Researcher: The target is 2-amino-4-hydroxy-6-hydroxymethyldihydropteridine pyrophosphokinase from Alphaproteobacteria: MKYLFSLGSNLFDRISYLSQAVNKLAFLKELKISSVYETKALLLEGYNPEWDKDFLNLCLSGFSDLDPFRMLGVCKQIEADLGRDLATPRWSPRVIDIDILLADNYIINDNKINIPHPGMLEREFVLVPACEIEANLIHPITNKPLHYALKKLHLNQISKVKKTKLELING

The starting design is an 83-residue minibinder: SEPAVEFIKYFLQYGYRLGRALERQGLTPEEAARESAEILKKNPKVAERFIERLRKVAETSGDPEERELARSFLEELLKALAQ

Backbone model:
Amino acid sequence: MKYLFSLGSNLFDRISYLSQAVNKLAFLKELKISSVYETKALLLEGYNPEWDKDFLNLCLSGFSDLDPFRMLGVCKQIEADLGRDLATPRWSPRVIDIDILLADNYIINDNKINIPHPGMLEREFVLVPACEIEANLIHPITNKPLHYALKKLHLNQISKVKKTKLELING
Amino acid sequence: SEPAVEFIKYFLQYGYRLGRALERQGLTPEEAARESAEILKKNPKVAERFIERLRKVAETSGDPEERELARSFLEELLKALAQ
Repeated sequence: MKYLFSLGSNLFDRISYLSQAVNKLAFLKELKISSVYETKALLLEGYNPEWDKDFLNLCLSGFSDLDPFRMLGVCKQIEADLGRDLATPRWSPRVIDIDILLADNYIINDNKINIPHPGMLEREFVLVPACEIEANLIHPITNKPLHYALKKLHLNQISKVKKTKLELING
Repeated sequence: SEPAVEFIKYFLQYGYRLGRALERQGLTPEEAARESAEILKKNPKVAERFIERLRKVAETSGDPEERELARSFLEELLKALAQ
């Protein structure tokens, strides 16, 4: 089964957490990993812009025999494991976000999982990296390649997403 | 507050993970609604986007807990914005 994922981080050492998450997904066969992208944050008037840390995002794809509910369990375990040592009684920071975007042509609308991911067709930080590696992958609801969805986004959305020169860390 | 700023930024980025945004900052829904209202009163275009995304979660999330949380949060936020 072919999976497409979106990964994001905006807390602490963002590139390190992305790297660790990708390494934990390295069991996928025929793994494709996009460049790391950074999305400009909205400035909030009256607040210190140094707290305006941008998201780093990437997409990856690969093959697995795990069904989507088991794959969701893998993603949730990775999210729970990373940054666990940073937790306090009052704050348990989520340093990584992992979303299953697609699982072959499956359409699943369940209280635990939604595939295709309901936000993916409107999010520049998903579609830009997804189209770097899987532009021609067919969305099972639209029956169009992902690049069609990217072309429908407003130019001001796309301009907020910049490819970085950051490299994922092995090990 | 710094937690409310990060909550707003995270939710605007993802738009479908209200419960997760609250957890990341250790905010109760009531605290988040009040503190977000203070920030959003100063940022009306951001407020418009924030409310639009809340409505979308309340209508379209596949997680019934997220739908109810978003509906309840939106009600509290709108009350706080009106004050």

Where does it sit on the target?

Modeller: Binder helix 1 runs across the target's aromatic W51, F55 and F125, among polar N10 and N57 and acidic D52 and D97. Helix 2 reaches target E79 and R94, while helices 3 and 4 and the loop between them meet the target loop spanning L42 to Y47. However plausible they seem, all these structures and binding effects are predicted, not measured.

Researcher: What does the first mutation, E23T in binder helix 2, do?

Modeller: It is predicted to be tolerated, with no real change in rank. E23 has no stable partner in this design, and threonine only grazes target W91 and S92, so little seems to be at stake. The starting design stays.

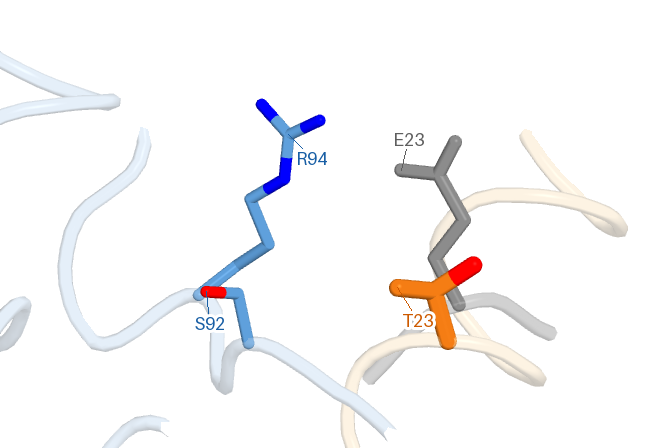
E23T near target S92 and R94, with the old side chain in gray, the new one in orange and target residues in blue. In every panel, a dashed line is a polar contact in that particular model; only those that persist from model to model count as bonds in the text.

Researcher: And E6V, in helix 1?

Modeller: That candidate ranks about level with the start and is set aside. The glutamate hydrogen-bonds to target N10, whereas valine rests against target L11, W51 and W91. Among other changes, binder Y14 loses its hydrogen bond to target N57. The added nonpolar packing may roughly offset the polar losses.

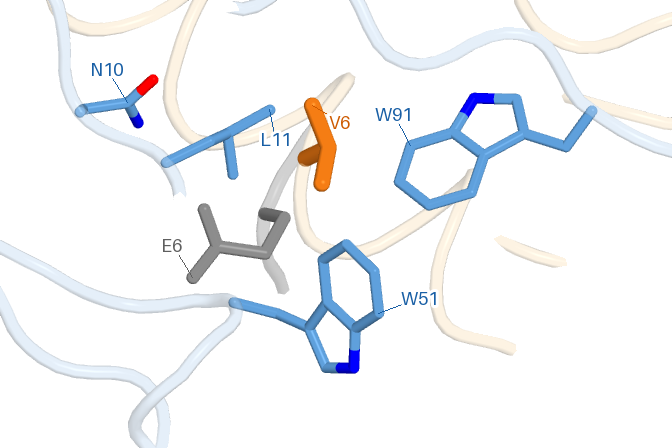
E6V with target N10, L11, W51 and W91.

Researcher: What about P64E, in helix 5?

Modeller: The ranking is essentially unchanged, and the mutation is not kept. Neither proline nor glutamate makes lasting contact with the target from here, which probably explains the indifference.

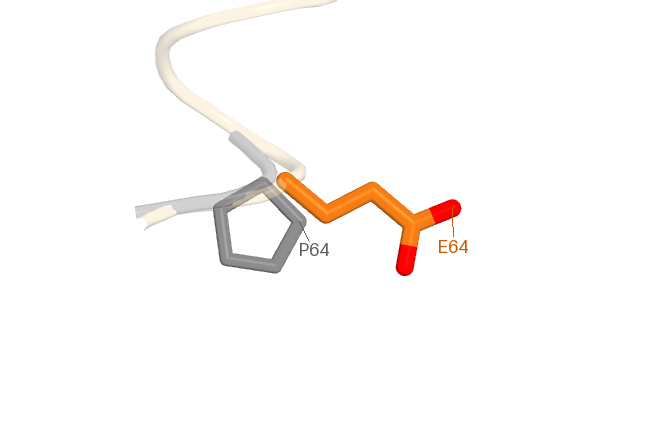
P64E, with the old binder overlaid on the new pose and no target residue close enough to draw.

Researcher: How does E2V fare, at the start of helix 1?

Modeller: It outperforms the starting design in silico and becomes the best design so far. Glutamate lies against target W51 alone, while valine meets both W51 and W91. A compact hydrophobic side chain plausibly suits those tryptophan rings better than a carboxylate, which prefers water. The pose also shifts, and binder Q13 gains hydrogen bonds to the backbone of target K40 and L42, so the benefit may not be purely local.

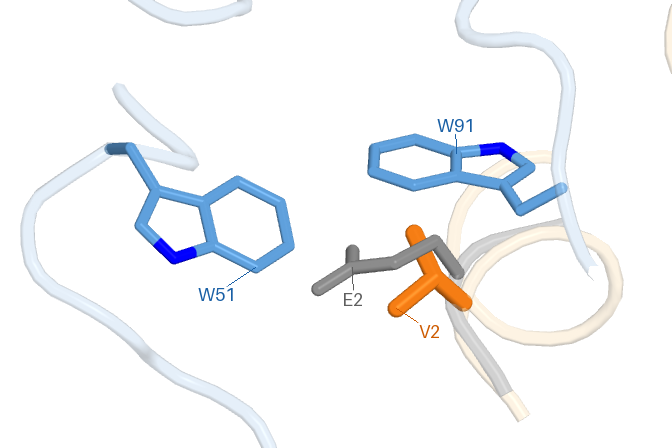
E2V beside target W51 and W91, with the old binder overlaid on the new pose.

Researcher: With V2 in place, what happens with I39G in helix 3?

Modeller: It is predicted to be damaging, so I39 stays. Isoleucine nestles against target L44 and Y47, but glycine has no side chain and merely brushes Y47. Losing that hydrophobic cover is the likely cost, and glycine also tends to destabilize helices.

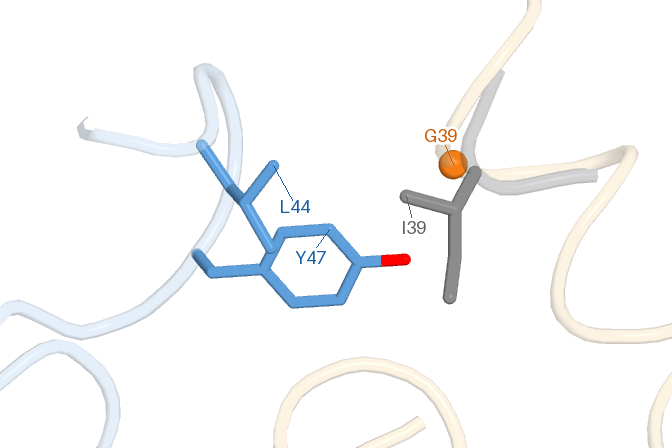
I39G with target L44 and Y47.

Researcher: What comes of L12D, in helix 1?

Modeller: The prediction is neutral, and leucine is retained. L12 only skims target L42, and aspartate sits more closely against it. Binder Q13 loses its hydrogen bonds to the target backbone, while K9 and Q13 gain packing contacts, so the changes may cancel.

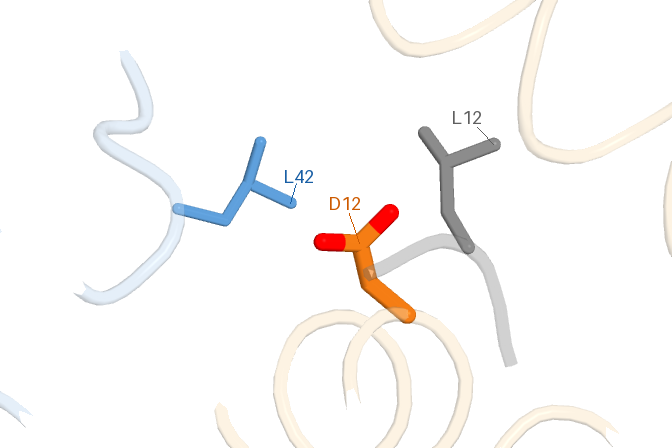
L12D next to target L42.

Researcher: And Y10T, in the same helix?

Modeller: This candidate ranks worse than the best design so far and is dropped. Tyrosine leans on target F55 and D97 and hydrogen-bonds to D97. Threonine holds no consistent contact, presumably because it is too short to reach them. The link from binder Y16 to target D99 goes too, as does the salt bridge from binder R24 to target E79.

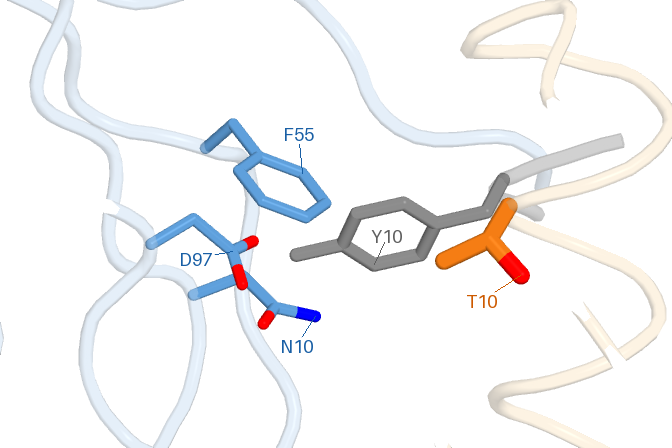
Y10T with target N10, F55 and D97.

Researcher: Back at binder position 2, what does V2H do?

Modeller: It underperforms valine in silico, so V2 remains. Histidine settles against target Y47 instead of W51 and W91, and binder Q13 again loses its backbone partners. The larger, more polar ring appears to be a poorer match for the tryptophans.

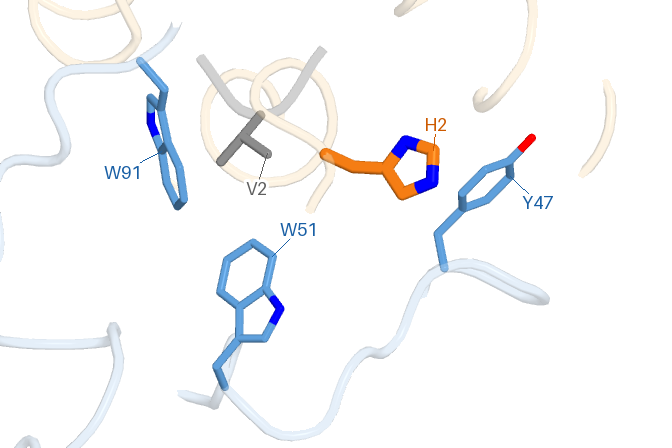
V2H with target Y47, W51 and W91.

Researcher: How about K9S, in helix 1?

Modeller: Serine is predicted to be damaging and is not adopted. Lysine forms a salt bridge with target D52 and lies against F55, whereas serine offers only a hydrogen bond to D52. The pose moves, taking binder V2 and P3 off target W91 and breaking the bond from binder E6 to target N10. Lysine's reach and charge may help hold this end of the helix in position.

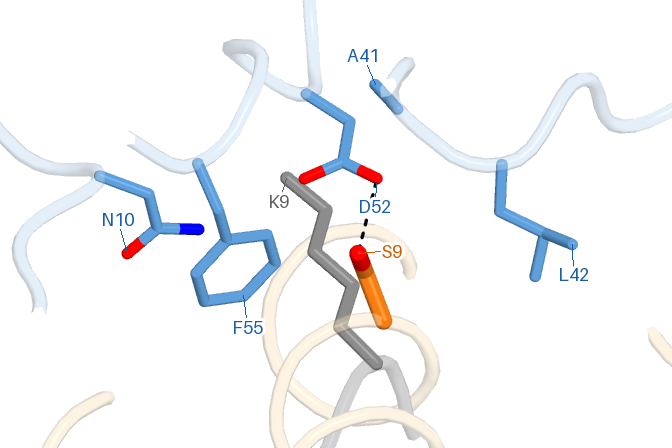
K9S among target N10, A41, L42, D52 and F55.

Researcher: What does I39F give, in helix 3?

Modeller: It ranks worse, and isoleucine is kept. Phenylalanine touches the same target residues, L44 and Y47, so the local contacts don't explain the drop. Hydrogen bonds rearrange elsewhere, including loss of the one from binder Y16 to target D99. Since glycine also underperforms, the position may need isoleucine's particular size and shape.

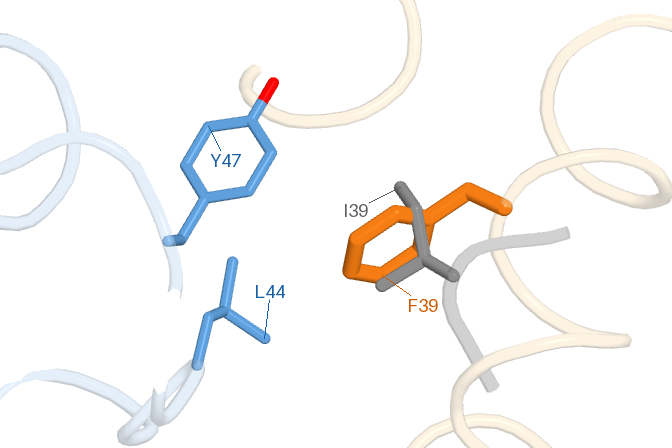
I39F with target L44 and Y47.

Researcher: And V2D, in helix 1?

Modeller: This candidate underperforms in silico and is discarded. Aspartate gives up valine's contacts with target W51 and W91 and hardly reaches Y47. The pose shifts, bringing binder R20 near the like charge of target R94. Glutamate, histidine and aspartate all rank below valine, which suggests that the tryptophans favor a nonpolar partner.

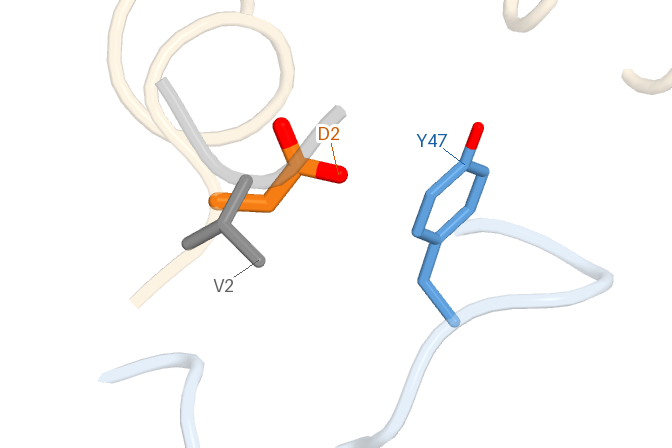
V2D near target Y47, with the old binder overlaid on the new pose.

Researcher: What is the outcome of Q13E, further along that helix?

Modeller: It is predicted to be damaging, so Q13 stays. Glutamine fits against target A41 and L42 and hydrogen-bonds to the backbone of K40 and L42. Glutamate makes only glancing contact with L42 and F125. It is about the same size, but it cannot donate a hydrogen bond and its charge is costly to bury. The L12D candidate loses those backbone bonds without penalty, so the charge or lost packing may matter as well.

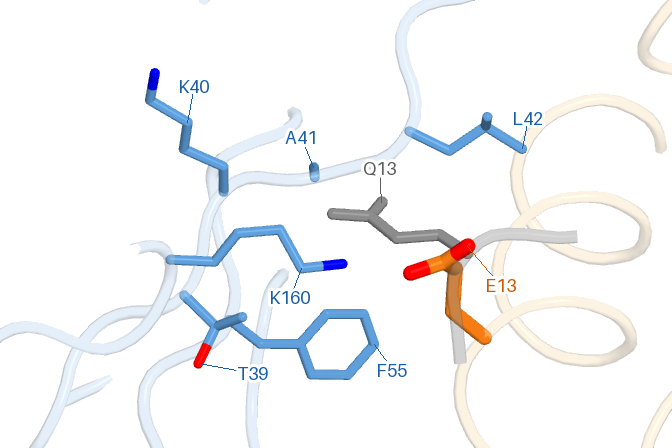
Q13E with target T39, K40, A41, L42, F55 and K160.

Researcher: How does Y10R fare, also in helix 1?

Modeller: It ranks better and joins E2V in the best design so far. Tyrosine's packing and hydrogen bond give way to a salt bridge with target D97 and a hydrogen bond to target N10. Arginine has the reach that threonine lacks, and its positive charge probably complements the aspartate better than a neutral hydroxyl does.

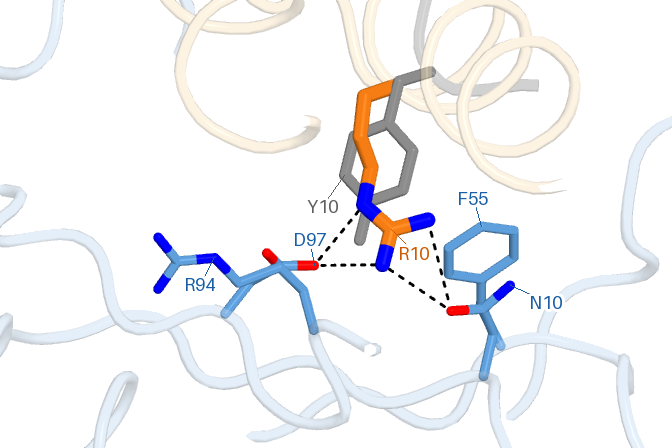
Y10R with target N10, F55, R94 and D97.

Researcher: What about Y14R, at the end of helix 1?

Modeller: That mutation is predicted to be advantageous and is carried forward with E2V and Y10R. Like tyrosine, arginine lies against target F55 and F125 and hydrogen-bonds to N57. It adds a hydrogen bond to target T39, although the backbone bond to target R123 disappears. Its long chain seems to preserve the packing while its tip serves more polar partners. Helix 2 may contribute too, as binder R20 now bonds to the backbone of target N111 and binder E23 forms a salt bridge with target K76.

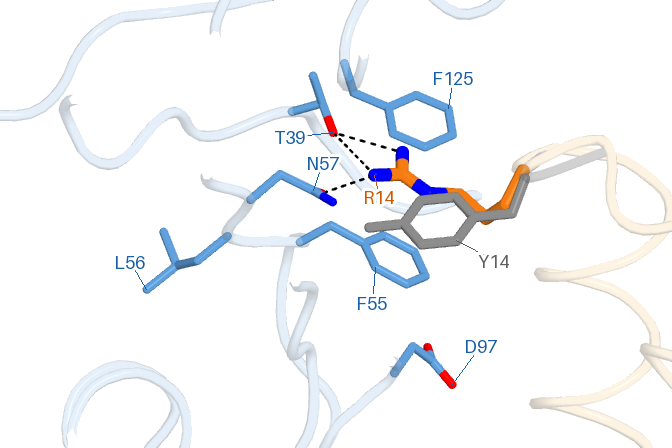
Y14R with target T39, F55, L56, N57, D97 and F125.

Researcher: And N43K, in the loop after helix 3?

Modeller: It underperforms the best design so far in silico, so N43 remains. Asparagine tucks against target L44 and E45 and hydrogen-bonds to the E45 backbone. Lysine only brushes target L43 and L44, forming no salt bridge with E45, and binder V46 comes away from target L42 and L44. The short amide likely helps seat this part of the binder.

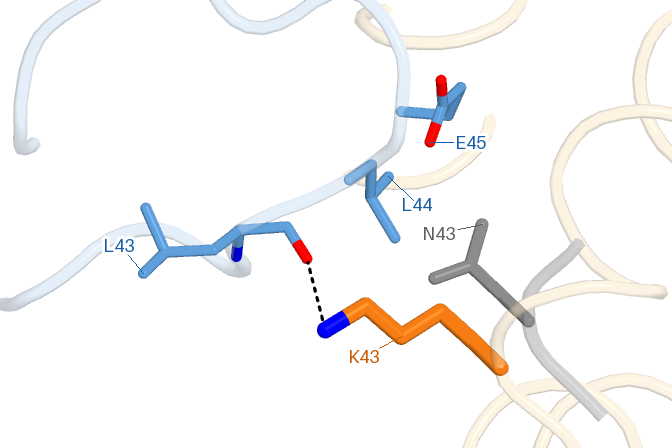
N43K beside target L43, L44 and E45.

Researcher: What does K9R do, in helix 1?

Modeller: It ranks worse, and lysine stays. Arginine keeps the salt bridge to target D52 and the contact with F55, and it adds packing against A41 and a hydrogen bond to the L42 backbone. These contacts don't account for the result. The bulkier tip might fit less comfortably, but that is only a guess.

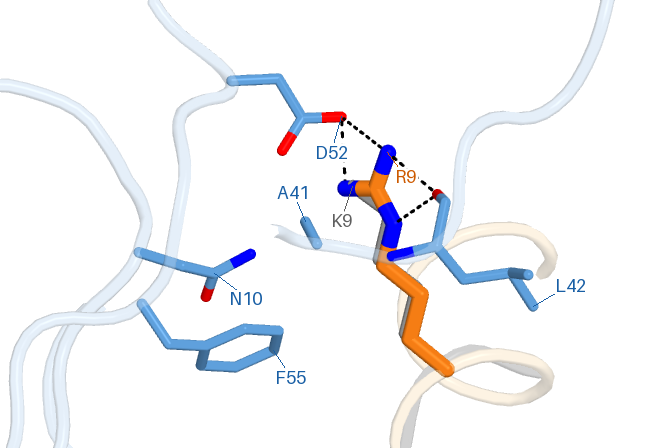
K9R among target N10, A41, L42, D52 and F55.

Researcher: Which design is best overall?

Modeller: The one carrying E2V, Y10R and Y14R. It ranks far better than the start, and its interface is predicted with confidence. Its sequence is: SVPAVEFIKRFLQRGYRLGRALERQGLTPEEAARESAEILKKNPKVAERFIERLRKVAETSGDPEERELARSFLEELLKALAQ

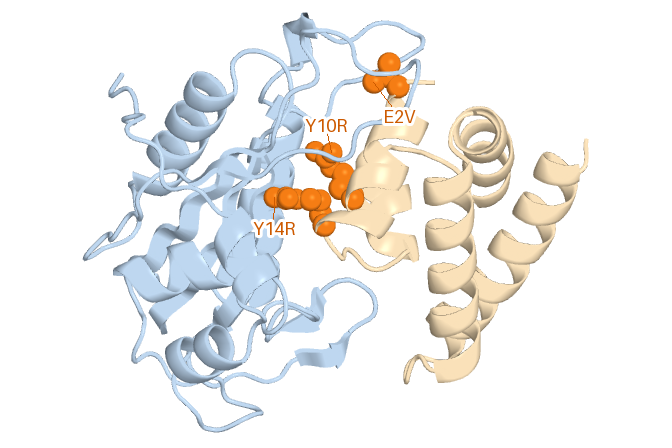
The whole final complex, with the target in pale blue, the binder in pale orange and side chains that differ from the start as orange spheres.

Researcher: So what does this target want from a binder?

Modeller: The predictions favor an interface carried mainly by helix 1. Binder position 2 does best with a compact hydrophobic side chain against target W51 and W91. Further along, they favor long polar side chains that both pack and bond: lysine at 9 for target D52, arginine at 10 for D97 and N10, neutral glutamine at 13 for the K40 to L42 stretch, and arginine at 14 for T39, N57, F55 and F125. Around target L44, E45 and Y47, they prefer isoleucine at binder position 39 and asparagine at 43. Binder R24 also pairs with target E79, D97 and D99 in the final model, though no mutation tests it.

The mutations at binder positions 6, 12, 23 and 64 are tolerated in the designs where they appear. The predictions argue against acids or histidine at 2, short side chains at 9 or 10, glutamate at 13, glycine or phenylalanine at 39, and lysine at 43. They also disfavor arginine at 9, where keeping the charge and adding contacts still falls short of lysine.